The target was a bacterial ThiS family protein.

Target sequence: MTVKINIPPFFQHLTGSVKIFEAGGSTVGECLNELVRQYPEIKSKLFTRNGRLLKGLNVFINGESAYPGELARPVRDGDKLHITYVMVGG

Starting minibinder sequence: DYYESMKFYKSLSDKQFNIFKEVVNYLIQKYVEAGGKQKIDKKKLRRRFRRRLKRKLKKKNVKVSEKKIDRMEDIFVKMYLKNIELLKQ

The two are predicted to dock like this:
Amino acid sequence: MTVKINIPPFFQHLTGSVKIFEAGGSTVGECLNELVRQYPEIKSKLFTRNGRLLKGLNVFINGESAYPGELARPVRDGDKLHITYVMVGG
Amino acid sequence: DYYESMKFYKSLSDKQFNIFKEVVNYLIQKYVEAGGKQKIDKKKLRRRFRRRLKRKLKKKNVKVSEKKIDRMEDIFVKMYLKNIELLKQ
Repeated sequence: MTVKINIPPFFQHLTGSVKIFEAGGSTVGECLNELVRQYPEIKSKLFTRNGRLLKGLNVFINGESAYPGELARPVRDGDKLHITYVMVGG
Repeated sequence: DYYESMKFYKSLSDKQFNIFKEVVNYLIQKYVEAGGKQKIDKKKLRRRFRRRLKRKLKKKNVKVSEKKIDRMEDIFVKMYLKNIELLKQ
């Protein structure tokens, strides 16, 4: 199972210039957790302390918005995730 | 400006922010569904945003001043274009 996460430019200095991260998992949340496990400094850029996705981020699966309930959205082999800003909010 | 947008977002209630986010995401998704190659008419885009935003605000009985709506519209256009570019990568 391989899902491709596009690392947005504003995080790429935290991933050693890696632009695409390949993650396993069956949900958006599981894929993002694998990204954070590999690059722990990204955790505070993606999640609140309660483990919720930051409100100012937008997640797309193959160009479709995952909002609302982003982290629970199922993913399939070959899916592409994009993380973008909708608003800056903390 | 990124910093000015941050101040504006903090001035919004959770309900106002969520409705704004829903409309932004809806319009981005429609661009992708239509093929993602069509020319973007900014005047038409602003009208679509404002119309849909006001419809959603009314449906959920959430009030936003006209001044805040104008600001949301300006921020929306910039974020829409940036999101569209990122989704092409």

Every structure and every statement about binding below came from computation, not from experiment.

## Variant 1: Gln29Glu

Gln29, on the binder's second helix, only grazed the target loop of Gly63, Glu64 and Ser65. Its mutation to glutamate was predicted to be neutral, and the starting design remained the running best. Glu29 rested against target Glu64 and hydrogen-bonded to the Ser65 backbone, while binder Met79 reached target Val88. These gains may have been offset by placing a negative charge beside Glu64.

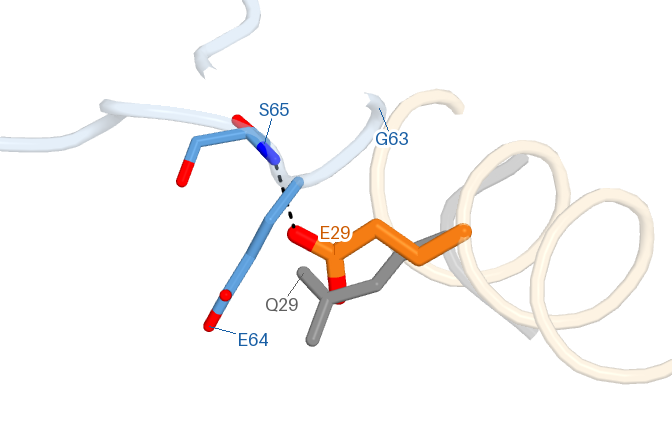
Gln29Glu with the old side chain in gray, the new one in orange, and target Gly63, Glu64 and Ser65 in blue. In every panel, a dashed line is a polar contact in that particular model; a bond that most other predictions lack is treated as absent in the text.

## Variant 2: Lys21Ala

Binder Lys21, on helix 2, formed a salt bridge with target Glu70, hydrogen-bonded to the backbone of Lys55 and Leu57, and lay against Tyr67 and Val86. Trimming it to alanine was computed to be unfavorable, and no reliable bound arrangement emerged. A methyl group can neither pair with a carboxylate nor donate hydrogen bonds, which probably explained the loss.

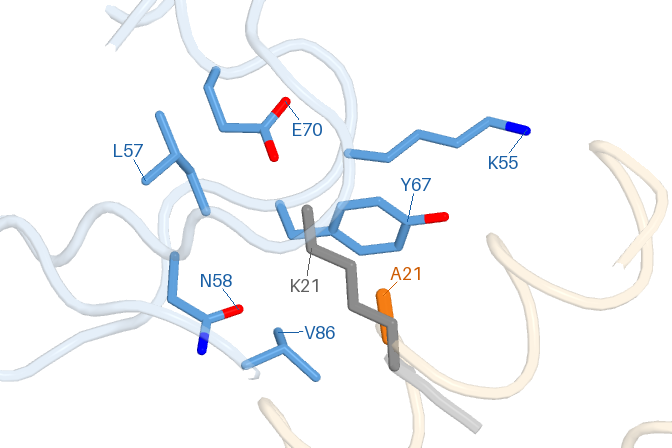
Lys21Ala among target Lys55, Leu57, Asn58, Tyr67, Glu70 and Val86.

## Variant 3: Asn18Leu and Asn25Tyr

Two asparagines on binder helix 2 changed together. Asn18, which only brushed target Tyr67, became leucine, and Asn25, which hydrogen-bonded to target Asn58 and Ser65, became tyrosine. Computed binding went down, and the binder could not be placed with confidence. A bulky ring may have fitted poorly where a small amide had made hydrogen bonds, but neither mutation was tested alone.

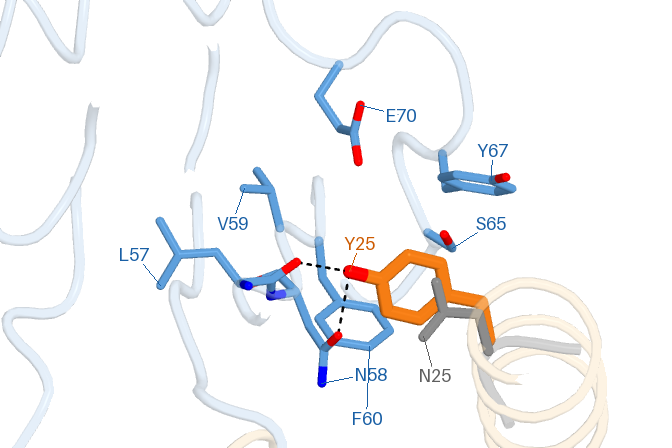
Asn25Tyr with nearby target residues, including Asn58, Phe60, Ser65 and Tyr67.

## Variant 4: Tyr2Glu

Near the start of binder helix 1, Tyr2 made glancing contact with target Tyr85 and Val88. Glutamate here was predicted to be beneficial, and this variant became the running best. Glu2 itself only skimmed target Val88, Gly89 and Gly90. Elsewhere, binder Gln29 gained a hydrogen bond to the target's Ser65 backbone, and binder Met79 met target Met87. The benefit may have come from a small shift in seating, since Glu2's own contacts did not explain it.

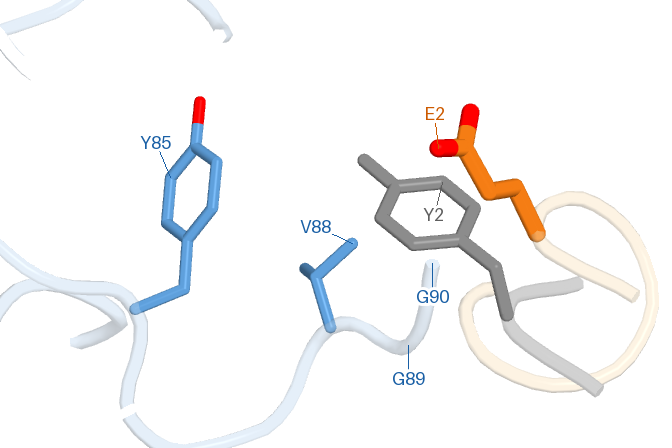
Tyr2Glu near target Tyr85, Val88, Gly89 and Gly90.

## Variant 5: Arg48Lys

Arg48, on binder helix 3, had no lasting contact with the target. With lysine in its place, computed binding stayed about the same, and the mutation was not kept. Lys48 did not engage the target either, so exchanging one positive side chain for another presumably left the interface undisturbed.

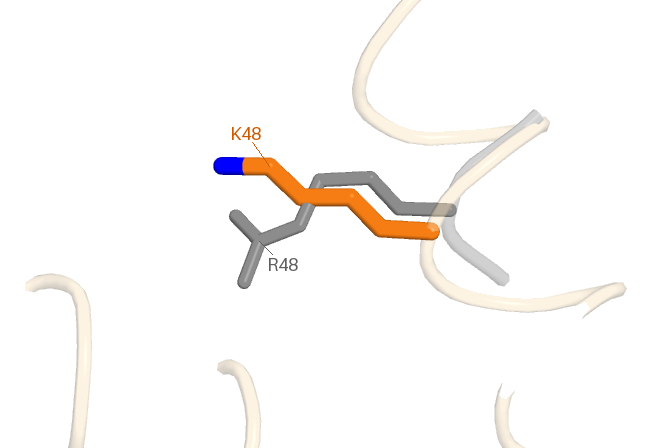
Arg48Lys, with no target residue close enough to be drawn.

## Variant 6: Leu87Phe

Leu87, on binder helix 4, sat against target Phe60 and His82. When it became phenylalanine, the modelled interaction got much stronger, making Tyr2Glu plus Leu87Phe the running best.

Phe87 kept both partners and also reached target Thr84. All lie on target strands, and a broad, flat ring probably covered this partly aromatic surface better than leucine could. Binder Asn25 also settled against target Asn58 and Phe60. The gain came despite binder Lys21 losing touch with target Val86, Met79 with target Met87, and Asn83 giving up a hydrogen bond to target Asn58.

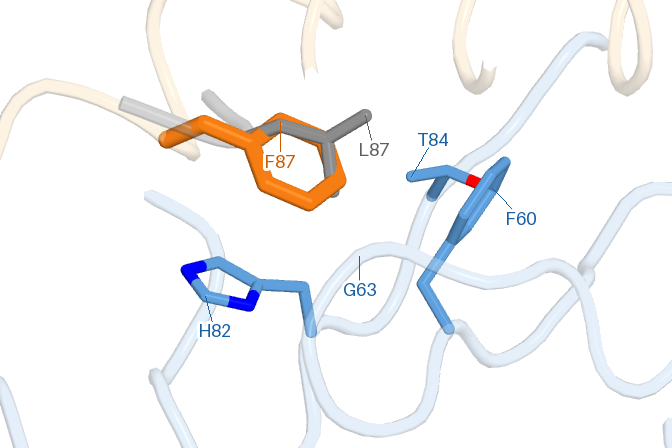
Leu87Phe beside target Phe60, Gly63, His82 and Thr84.

## Variant 7: Lys21Arg and Gln29Glu

Arginine replaced binder Lys21, which linked target Glu70 with the Lys55 and Leu57 backbone. Glutamate replaced binder Gln29, which by now leaned on target Glu64 and hydrogen-bonded to the Ser65 backbone. The pair was computed to be strongly unfavorable.

Arg21 kept the salt bridge and the bond to Lys55 but lost the bond to Leu57. Glu29 kept glutamine's contacts and added target Phe60, while binder Asn18 and Asn25 gained hydrogen bonds to target Tyr67 and Ser65, respectively. Arginine's wider head or glutamate's charge could have been responsible, and this variant could not separate them.

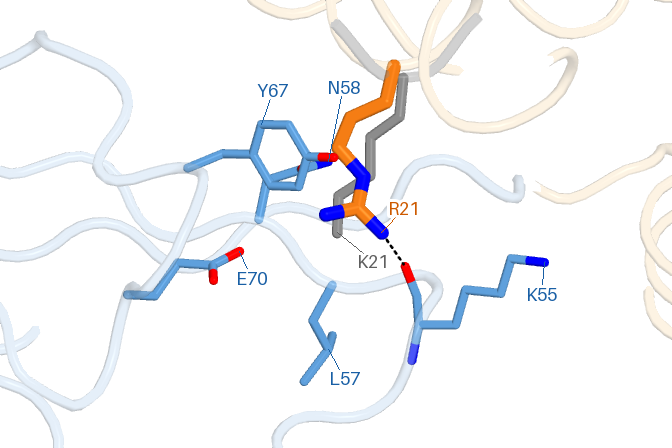
Lys21Arg among target Lys55, Leu57, Asn58, Tyr67 and Glu70.

## Variant 8: Gln29Glu

Gln29Glu was next made alone, altering the binder amide that contacted target Glu64 and Ser65. Computed binding fell sharply. Glu29 touched target Phe60 and Glu64 but lacked the hydrogen bond to Ser65, and binder Val24 lost target Val86, although Asn18 and Asn25 made the same gains as in variant 7.

This mutation could therefore have accounted for the previous result without any harm from arginine. Yet it had been neutral in the starting design. One possible reading is that the running best sat differently on the target, making a charge near Glu64 more costly and giving glutamine a role it had lacked before.

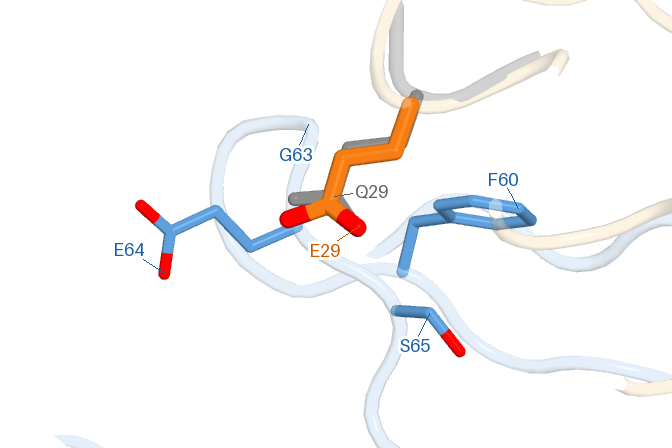
Gln29Glu beside target Phe60, Gly63, Glu64 and Ser65.

## Variant 9: Asn61Lys

Asn61 lay in a binder loop, with no stable partner on the target. Changing it to lysine was predicted to be neutral, so the running best stood. Lys61 found no partner either, suggesting that its charge was too remote to matter.

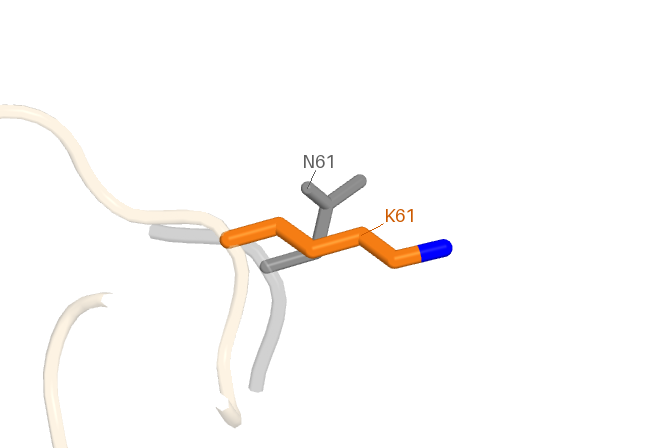
Asn61Lys, with no target residue within drawing distance.

## Variant 10: Lys39Pro

Binder Lys39, another loop residue without persistent target contact, became proline. The modelled interaction was essentially unchanged, and lysine was retained. Pro39 also stayed clear of the target. Proline restricts the backbone, but this loop apparently accommodated it.

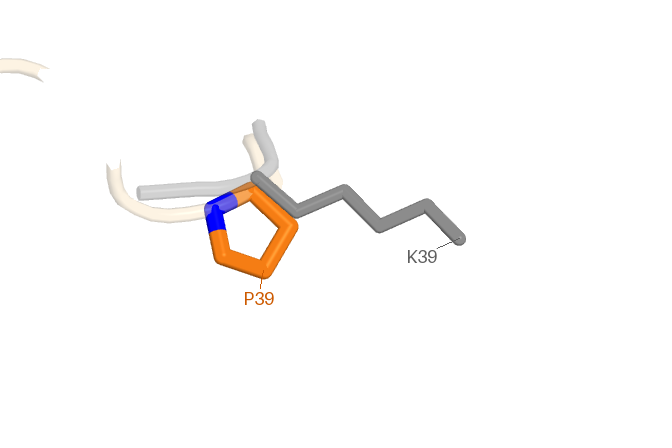
Lys39Pro, with no target residue near enough to appear.

## Variant 11: Gln29Leu

Leucine replaced binder Gln29, removing the amide that lay against target Glu64 and bonded to the Ser65 backbone. This was predicted to be highly deleterious, and no dependable model of the complex resulted. Leucine is uncharged, so repulsion could not explain every loss at this position. In this background, the target loop seemed to favor a neutral side chain capable of hydrogen bonding.

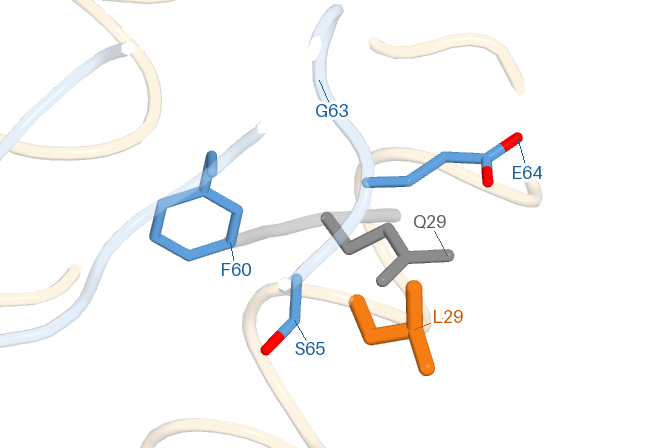
Gln29Leu near target Phe60, Gly63, Glu64 and Ser65.

## Variant 12: Phe87Gly

Mutation to glycine removed the binder's Phe87 ring from target Phe60, His82 and Thr84. The modelled interaction got far weaker, and the binder's position became uncertain. Glycine would leave that surface uncovered and also tends to loosen helices, and either effect could have contributed.

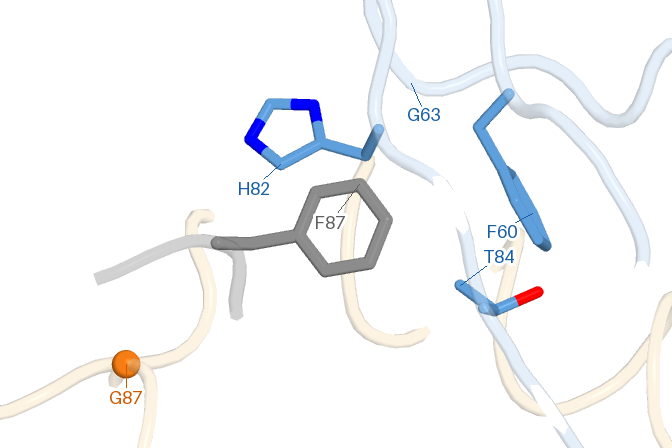
Phe87Gly laid onto the earlier design's pose, with target Phe60, Gly63, His82 and Thr84.

## Variant 13: Phe20Ile

Phe20, on binder helix 2, pressed against target Val86. Isoleucine at this position was computed to be unfavorable. Ile20 scarcely reached Val86, and binder Val24 lost its contact with that residue too. New contacts from binder Glu2 to target Val88 and from binder Asn25 to target Ser65 did not compensate. Both side chains are hydrophobic, so reach and shape probably made the difference.

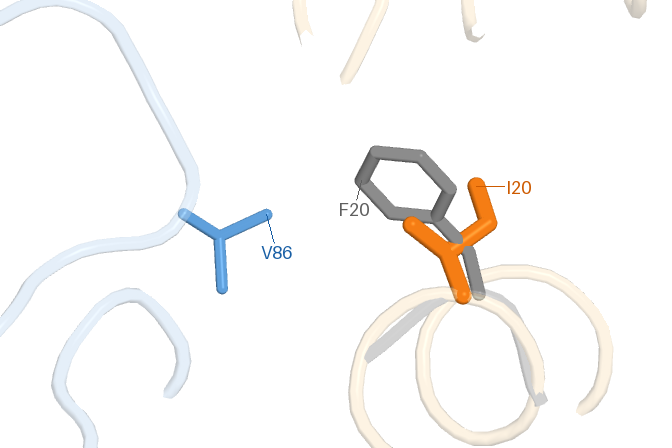
Phe20Ile next to target Val86.

## Variant 14: Val32Asn

Binder Val32, further along helix 2, rested on target Gly63. With asparagine there, computed binding dropped steeply, leaving no trustworthy bound structure. Because glycine has no side chain, a nonpolar group can lie close against its backbone. A polar amide may have paid a price for shedding water there without finding hydrogen bonds in return.

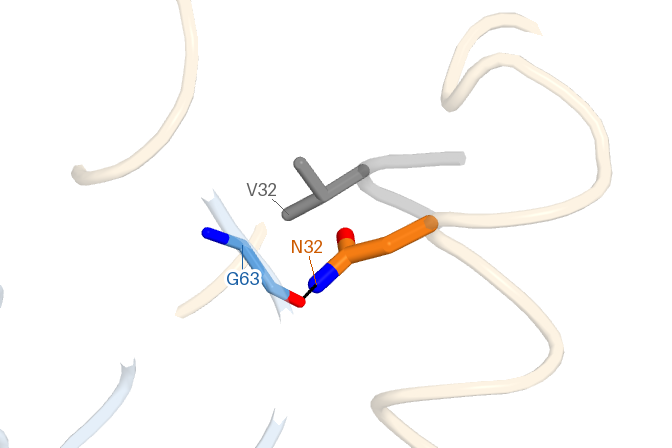
Val32Asn next to target Gly63.

## Variant 15: Phe87Thr

Threonine replaced binder Phe87, the ring spanning target Phe60, His82 and Thr84. The mutation was computed to be very unfavorable, and the complex could not be modelled reliably. Phenylalanine had now outperformed leucine, threonine and glycine, consistent with a patch that rewarded a large nonpolar surface.

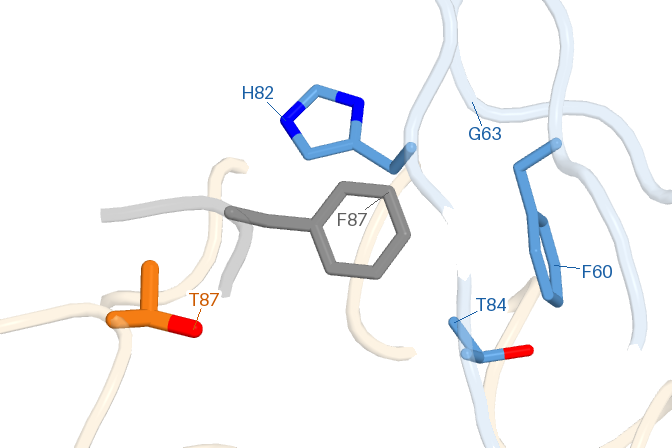
Phe87Thr superimposed on the earlier design's pose, with target Phe60, Gly63, His82 and Thr84.

## Variant 16: Tyr9Leu and Val32Leu

Two binder residues became leucine. Tyr9, on helix 1, had touched target Val86 and Met87 and hydrogen-bonded to the Val86 backbone, while Val32 had covered target Gly63. Computed binding went up, and both mutations joined the running best.

Leu9 kept only the Met87 contact, but binder Met6 and Lys10 now closed around that methionine too. Leu32 stayed on Gly63. A smaller residue at position 9 may have let helix 1 approach Met87, or leucine at 32 may have suited the helix better than valine while remaining nonpolar. Neither mutation could be credited alone.

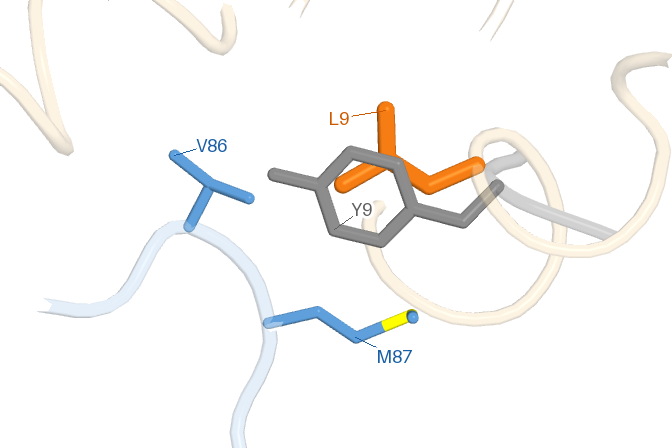
Tyr9Leu beside target Val86 and Met87.

## Variant 17: Asn18Ser and Leu86Val

Binder Asn18, now hydrogen-bonded to target Tyr67, became serine. Binder Leu86, on helix 4 and nestled among target Pro8, Pro9, Thr84 and Tyr85, became valine. Together they were predicted to be strongly deleterious.

Ser18 preserved the hydrogen bond, whereas Val86 of the binder reached only Thr84. Binder Val24 also lost target Val86, and binder Met79 lost target Tyr85. New hydrogen bonds from binder Asn25 to target Ser65 and binder Asn83 to target Thr84 did not make up for this. The shorter side chain at 86 was the likelier cause, though it was not tested separately.

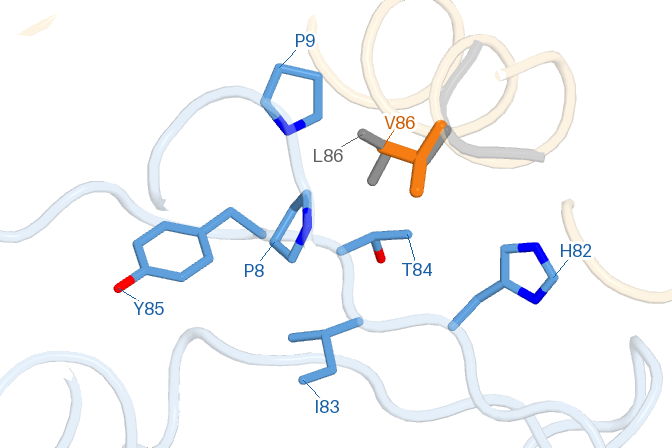
Leu86Val among target Pro8, Pro9, His82, Ile83, Thr84 and Tyr85.

## Variant 18: Lys39Pro

Lys39Pro was repeated in the updated running best, where this binder loop residue still had no regular contact with the target. It was again predicted to be neutral and was not carried forward. Pro39 remained unengaged, so the loop appeared tolerant in both backgrounds.

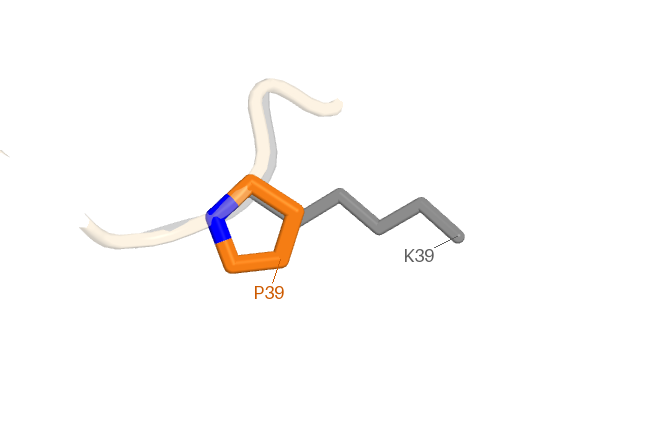
Lys39Pro, with no target residue close enough to show.

## What the predictions favored

The overall best design was variant 16, carrying Tyr2Glu, Tyr9Leu, Val32Leu and Leu87Phe. Its computed binding was far better than that of the starting design, and its interface was modelled with confidence.

Final sequence: DEYESMKFLKSLSDKQFNIFKEVVNYLIQKYLEAGGKQKIDKKKLRRRFRRRLKRKLKKKNVKVSEKKIDRMEDIFVKMYLKNIELFKQ

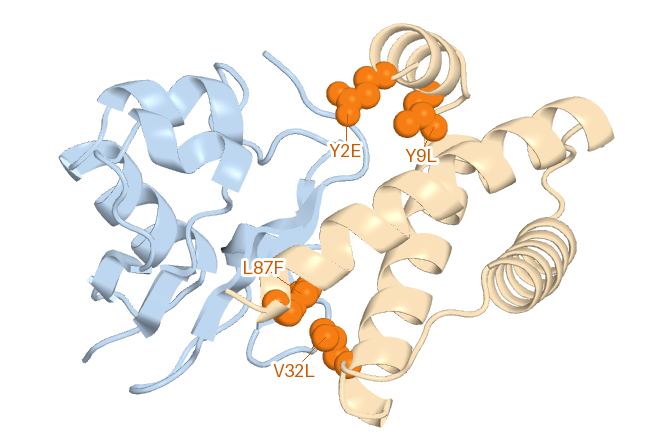
The whole final complex, with the target in pale blue, the binder in pale orange, and side chains that differ from the start as orange spheres.

The predictions favored nonpolar side chains with enough reach to cover the target. On binder helix 4, these were an aromatic ring at 87 over target Phe60, His82 and Thr84, and probably leucine at 86 extending to target Pro8 and Pro9. On helix 2, they were phenylalanine at 20 against target Val86 and valine or leucine at 32 over target Gly63. Binder Met6, Leu9, Lys10 and Phe17 gathered around target Met87, though their individual contributions were untested.

Alongside this packing, the models favored specific polar residues on the binder: lysine at 21 for target Glu70 and the Lys55 and Leu57 backbone, glutamine at 29 for the target's Ser65 backbone, and, less certainly, asparagine at 25 for target Asn58. Glutamate at 2 was preferred to tyrosine for no clear structural reason, while the mutations at 39, 48 and 61 made little difference. The predictions argued against shrinking the side chains at 20, 21, 87 and probably 86, putting a polar amide at 32, or, once Gln29 had engaged the target loop, replacing it with an acidic or nonpolar residue.